The target was a DUF2267 domain-containing protein.

Target sequence: MEELISRIANAAGVDPELAQKAVGIILDFLNKEGPADQMQQVMAALPGASDLLAERAGAEAGGGGLLGAIGGMMGGGGGAMAALGELTSSGLSMGEVQSVTKELVSYAKEKAGDDVVDDVISNIPGLSQII

Starting minibinder sequence: SNKKKKLTKAEKEDEIDILANIIIFAIFDLYLPSAKKLLKKLKGKLRKALEKEAKKKRKLYKDFLKENPEMLRKAIRWLRRKKANN

Co-folded model of the target and the binder:
């Protein structure tokens, strides 16, 4: 995780603590809303990812306003609602959110492989609405 | 499966960007079933406040998409291609 956080901080131009927070928000979303089997494989391939999510769960879900607070009450998060509230309250611009997510996807593909990452993303529930 | 993903390095980087945009779209523009279910449990002024806040936050992303019109089209094309190959 330290390698990933450093790559994101440099690529997005954000400080490492903000980069780590953003990664935690996105991984938490994928872990809760994405396909369970494939996300388990991704998490197992990312050193420290499970520890990062455990640390987030132990701390109060900070920020996110009303969306973050209510999204978090749904047994560890309402997924997209929590992520929406937390990312938009983090101080990140949409361009920075894009850069963080791109680096996370790239890193996950390096560690877990292309096919499992493609499967996670293509199987996020609700995407059938736009196909 | 596709024909082995004989992608150039540049094409692989473009695909990663597309995949990242799909994740962002799922967070910012889709109201996933979990969020809809939560909203149905809420009543009155609290539900309205959440819906208003969510709409405001999603507008930030919609404005970003207006400046990047290819993002959603590439995402839809990638998703359709993935399904067609299954």
């Amino acid at each position: 995780m330290e390698e990933l956080i450093s790559r994101i901080a440099n690529a997005a131009g954000v400080d490492p603590e903000l980069a780590q927070k953003a990664v935690g928000i996105i991984l938490d979303f994928l872990n809760k809303e994405g396909p369970a089997d494939q996300m388990q494989q991704v998490m197992a391939a990312l050193p420290g990812a499970s520890d990062l999510l455990a640390e987030r769960a132990g701390a109060e879900a900070g920020g996110g306003g009303l969306l973050g607070a209510i999204g978090g009450m749904m047994g560890g998060g309402g997924g997209a609602m929590a992520a929406l509230g937390e990312l938009t309250s983090s101080g990140l611009s949409m361009g920075e959110v894009q850069s963080v997510t791109k680096e996370l996807v790239s890193y996950a593909k390096e560690k877990a492989g292309d096919d499992v990452v493609d499967d996670v993303i293509s199987n996020i529930p609700g995407l059938s609405q736009i196909i | 499966s596709n024909k082995k993903k004989k992608l150039t390095k540049a094409e692989k980087e473009d695909e990663i960007d597309i995949l990242a945009n799909i994740i962002i779209f799922a967070i910012f523009d889709l109201y996933l079933p979990s969020a809809k279910k939560l909203l149905k449990k809420l009543k009155g002024k609290l539900r309205k406040a959440l819906e208003k806040e969510a709409k405001k936050k999603r507008k930030l992303y919609k404005d970003f998409l207006k400046e990047n019109p290819e993002m959603l089209r590439k995402a839809i094309r990638w998703l359709r291609r993935k399904k067609a190959n299954n």

All structures and binding calls below were predicted, not measured.

Round 1 introduced p.Lys41Tyr, and the predicted complex was far looser than with the parent sequence. Binder Lys41, in helix 1, had no stable target contact, yet with tyrosine the binder could not be placed reliably. The contacts did not explain this.

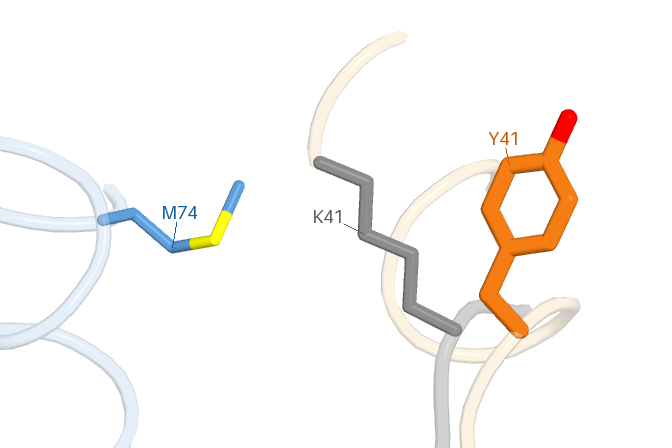
Mutation p.Lys41Tyr overlaid on the parent complex near target Met74, with the old side chain gray, the new one orange and the target blue. Each close-up shows one of several predicted models, with close polar atoms joined by dashes; the text counts only contacts that most of the models share.

Round 2 evaluated p.Glu53Leu, and the computed call was strongly unfavorable. In helix 2, Glu53 had hydrogen-bonded to the backbone of target Leu66 and rested against Leu66 and Leu67. Leucine, whose side chain cannot make that bond, only grazed target Ile70, and binder Leu46 also lost target Leu66.

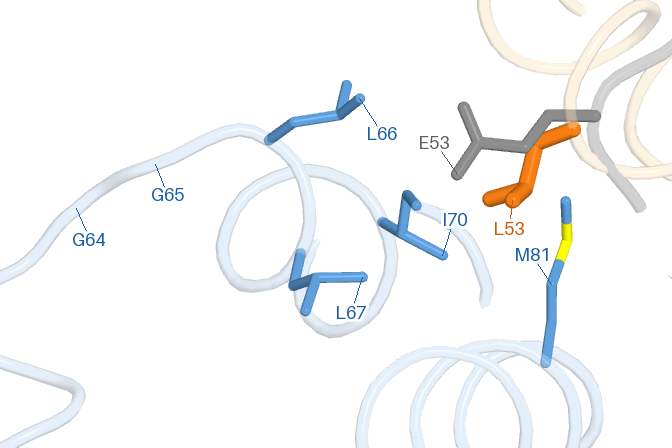
Mutation p.Glu53Leu beside target Leu66, Leu67 and Ile70.

Round 3 change: p.Phe64Met/p.Lys82Gln. Predicted hold on the target: much looser. Phe64 (helix 2) had lain against target Met94 and Gln98, while Lys82 (helix 3) had formed a salt bridge with target Asp119. No dependable complex emerged; losing the ring, the charge or both may have been responsible.

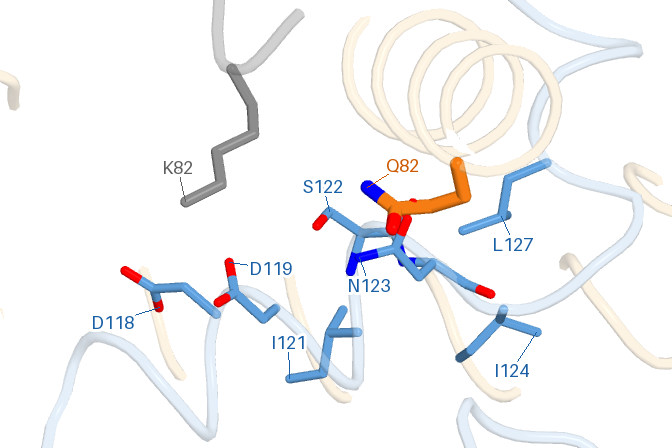
Mutation p.Lys82Gln overlaid near target Asp118, Asp119 and Ser122.

In round 4, the complex bearing p.Ala26Ile/p.Trp78Ile was predicted to be far looser. Ala26 (helix 1) had sat against target Phe29 and Ile124, and Trp78 (helix 3) against target Asp118 and Ser122. Placement became uncertain, perhaps through crowding at position 26 or loss of the broad indole surface.

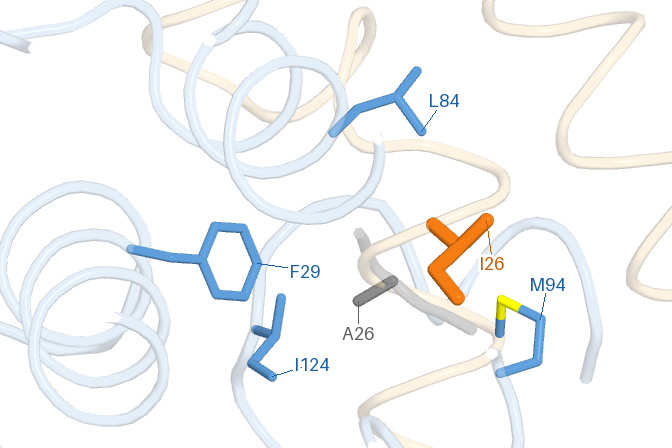
Mutation p.Ala26Ile overlaid near target Phe29 and Ile124.

Round 5 tested p.Leu32Pro/p.Glu53Asp, and the prediction was strongly unfavorable, with no clear binding arrangement. Binder Leu32 had no regular target partner, but proline could have disrupted helix 1. Aspartate, shorter than glutamate, might also have failed to reach the backbone of target Leu66.

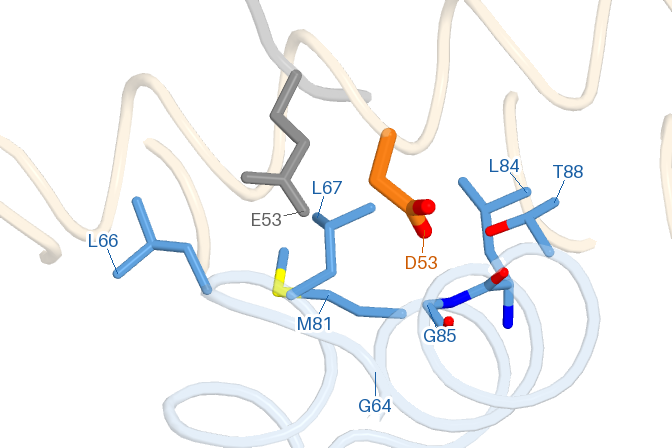
Mutation p.Glu53Asp overlaid near target Leu66 and Leu67.

Round 6 change: p.Leu30Asn. Expected hold: much looser. Leu30 in helix 1 had covered target Gly126, and the mutant found no settled position. Glycine leaves its backbone accessible, and a smaller, polar amide probably covered that surface less well.

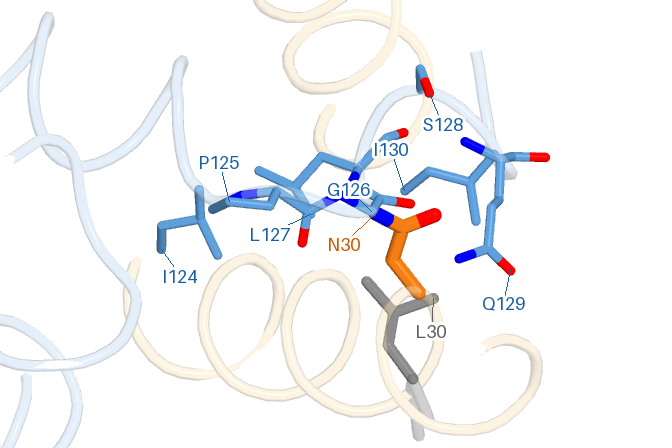
Mutation p.Leu30Asn overlaid near target Pro125, Gly126 and Leu127.

In round 7, p.Asp17Ser/p.Ala26Leu gave a far looser predicted complex of uncertain geometry. In helix 1, Asp17 had touched target Lys102, and serine removed a complementary charge. Leucine again added bulk facing target Phe29 and Ile124, suggesting limited room, although neither mutation was isolated.

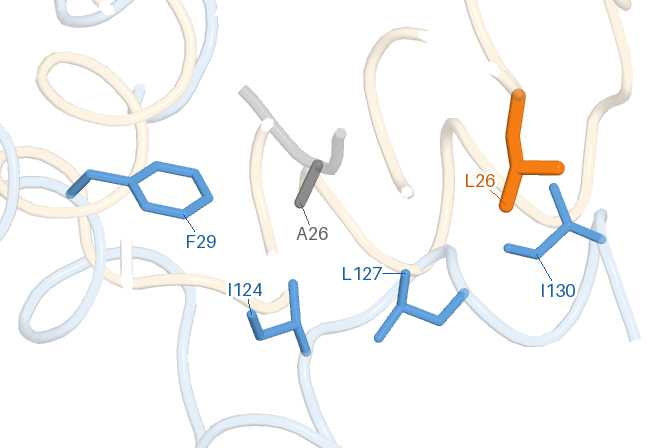
Mutation p.Ala26Leu overlaid near target Phe29 and Ile124.

Round 8 evaluated p.Ala20Ser/p.Lys83Ser, and the computed call was strongly unfavorable. Ala20 (helix 1) had nestled against target Thr101 and Lys102, whereas Lys83 (helix 3) had only brushed target Ile131. The mutant could not be positioned with confidence. Burying a hydroxyl at position 20 was one possible cost.

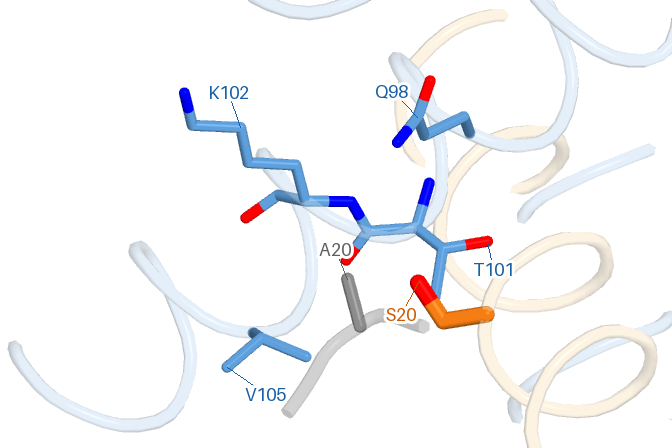
Mutation p.Ala20Ser overlaid near target Thr101 and Lys102.

Round 9 change: p.Ala26Ser/p.Ala75Ser. Predicted hold: tighter. Binder Ser26 kept target Ile124 but lost Phe29, while position 75 in helix 3, previously without a partner, now grazed target Leu127. Binder Phe25 and Leu72 gained contact with target Leu127, and binder Leu60 with target Met94. Binder Ile22, Glu53 and Ile76 lost their packing against target Leu127, Leu66 and Ile130, respectively. The small serines may have allowed a better overall seating, though neither could be credited alone. Both entered the parent sequence.

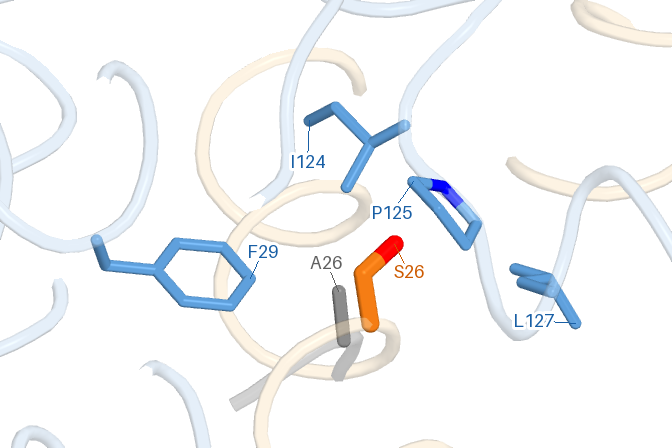
Mutation p.Ala26Ser beside target Phe29, Ile124 and Leu127.

In round 10, the complex bearing p.Ala35Trp/p.Arg80Leu was predicted to be far looser than with the new parent sequence. Ala35 (helix 1) had skimmed target Met81, and Arg80 (helix 3) had leaned on target Ile131. No reliable arrangement remained, possibly because of tryptophan's bulk or the loss of arginine.

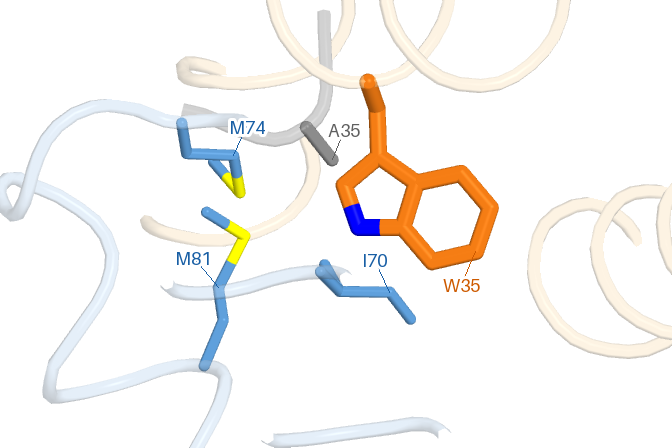
Mutation p.Ala35Trp beside target Ile70, Met74 and Met81.

Round 11 tested p.Asp29Glu, and the prediction was favorable. This helix 1 residue lay against target Gly126 both before and after. An extra methylene may have let the same charge sit more comfortably, but the contacts showed no clear cause. Glu29 joined the parent sequence.

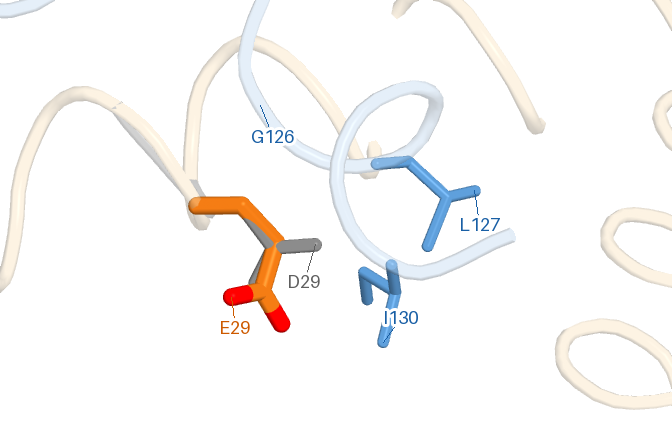
Mutation p.Asp29Glu beside target Gly126, Leu127 and Ile130.

Round 12 change: p.Lys37Glu/p.Trp78Ile. Modelled hold: much looser. Position 37 in helix 1 went from no lasting contact to brushing target Met74, while Ile78 lost tryptophan's contacts with target Asp118 and Ser122. Binder Glu15 approached the like-charged target Asp118, and binder Lys57 lost its hydrogen bond to target Thr88, among other rearrangements. Both variants carrying Ile78 had fared poorly, which suggested, without proving, that the large ring mattered.

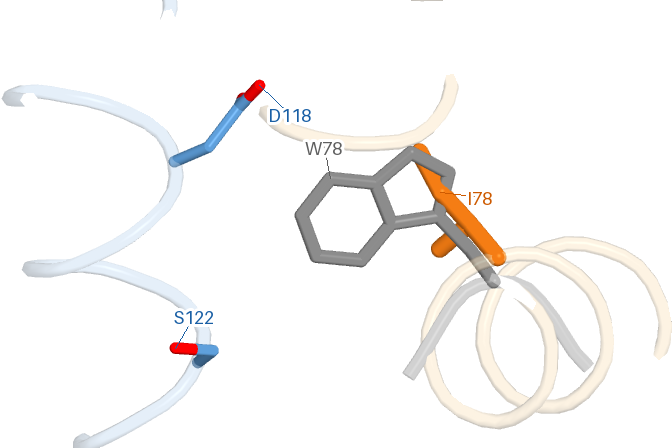
Mutation p.Trp78Ile beside target Asp118 and Ser122.

In round 13, p.Leu60Phe gave a far looser predicted complex. Leu60 in helix 2 had rested on target Met94, and with phenylalanine the binding arrangement was unresolved. As both residues are hydrophobic, the ring's size or rigid shape was the likelier problem.

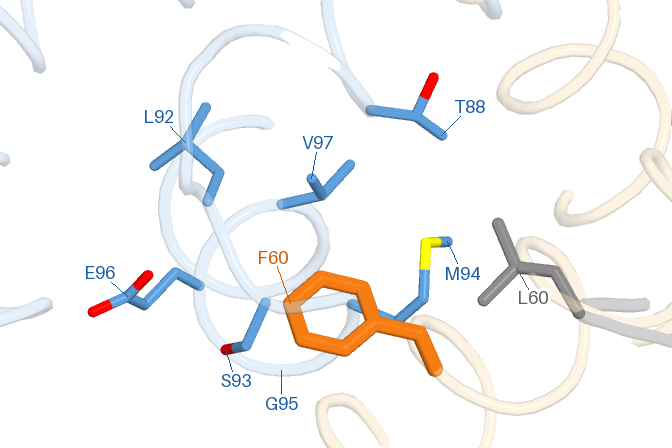
Mutation p.Leu60Phe overlaid near target Thr88, Met94 and Val97.

Round 14 evaluated p.Leu79Ile, and the computed call was strongly unfavorable. Leu79 in helix 3 had reached target Ser122, Leu127 and Ile131; isoleucine held none of them. The binder shifted, and its Ile27 and Tyr31 lost target Leu84. Branching closer to the backbone apparently spoiled the fit despite the unchanged size.

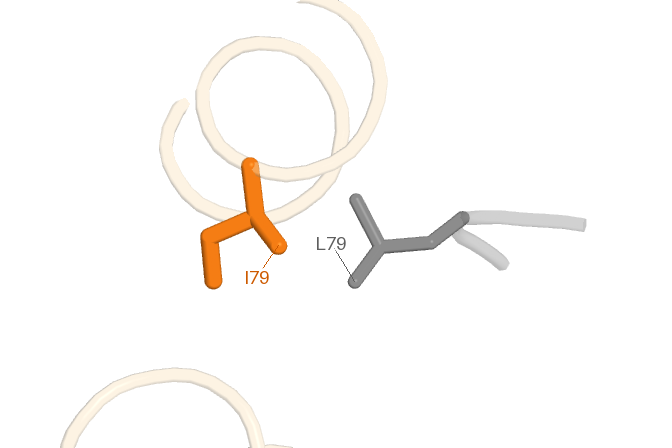
Mutation p.Leu79Ile, with the parent binder overlaid on the mutant complex and no target residue near enough to draw.

Round 15 change: p.Lys57Arg. Predicted hold: looser. Lys57 in helix 2 had lain along target Leu84 and Thr88, hydrogen-bonding to the latter. Arginine instead met target Met81, which binder Leu38 exchanged for target Met73. With charge conserved, the site seemed to prefer lysine's compact amine to a broad guanidinium group.

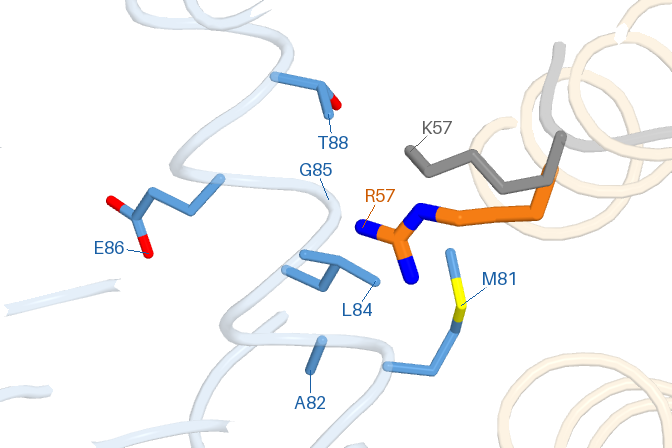
Mutation p.Lys57Arg beside target Met81, Leu84 and Thr88.

In round 16, the complex bearing p.Arg80Leu was expected to be far looser, and its geometry was undetermined. This mutation was thus harmful without the tryptophan of round 10. Binder Arg80 by now only grazed target Ile131, so the contacts did not account for so large a loss.

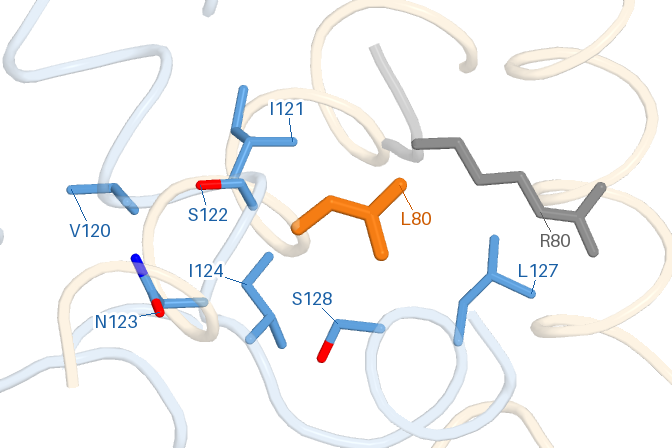
Mutation p.Arg80Leu overlaid near target Ser122, Leu127 and Ser128.

Round 17 tested p.Leu50Ile/p.Leu60Met, and the prediction was strongly unfavorable. In helix 2, Leu50 had lightly touched target Met81 and Leu60 had met target Met94. No trustworthy placement followed. Isoleucine's lower helix propensity or methionine's flexibility could have contributed.

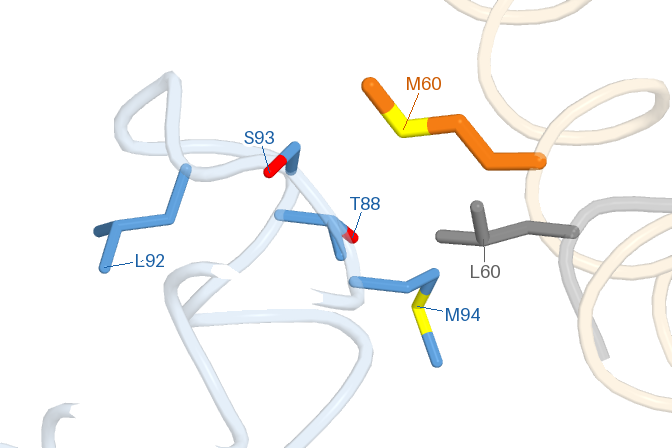
Mutation p.Leu60Met beside target Thr88, Leu92 and Met94.

Round 18 change: p.Ile27Tyr. Computed hold: much looser. Ile27 in helix 1 had fitted against target Phe29 and Leu84, and tyrosine left no well-defined complex. This hydrophobic patch probably could not accommodate a longer ring tipped with a hydroxyl.

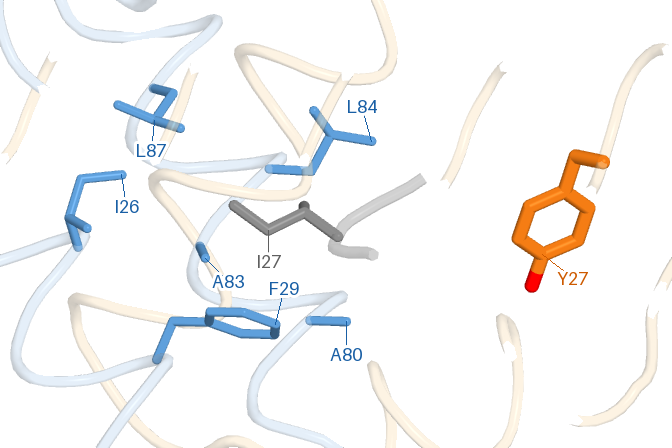
Mutation p.Ile27Tyr overlaid near target Phe29, Ala83 and Leu84.

The best design came from round 11 and carried p.Ala26Ser/p.Asp29Glu/p.Ala75Ser. Its predicted binding was far better than that of the starting design, and its interface was modelled with confidence.

Final sequence: SNKKKKLTKAEKEDEIDILANIIIFSIFELYLPSAKKLLKKLKGKLRKALEKEAKKKRKLYKDFLKENPEMLRKSIRWLRRKKANN

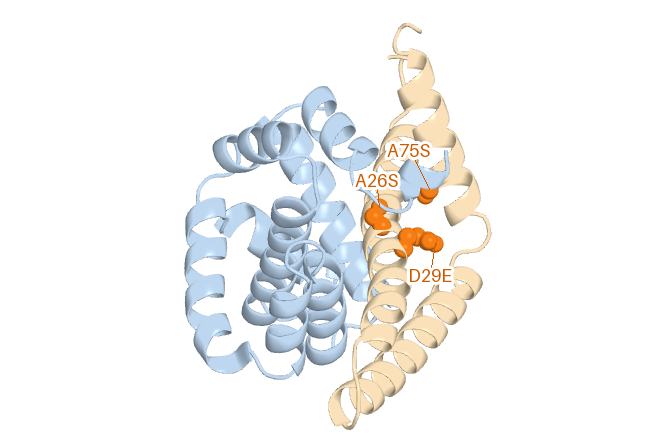
The final complex, with the target pale blue, the binder pale orange and side chains differing from the start as orange spheres.

Overall, the predictions favored a hydrophobic face on binder helix 1. Its Ile16, Leu19, Ala20, Ile23, Ile24, Ile27 and Phe28 covered a target surface including Phe29, Leu84, Val97, Thr101, Val105 and Ile121, although most were never varied. Alongside them, the preferred binder residues were a small one at 26, and glutamate at 29 and leucine at 30 against target Gly126.

In helix 2, the models favored lysine at 57 for target Thr88, and leucine at 60 and possibly phenylalanine at 64 for target Met94. Glutamate at 53 was preferred to leucine, though its initial contacts did not persist. In helix 3, they favored leucine at 79 and arginine at 80, with less direct support for Trp78 and for the Lys82 salt bridge to target Asp119. They argued against aromatic bulk at binder positions 27, 41 and 60, against asparagine at 30, and against assuming that similar side chains are interchangeable.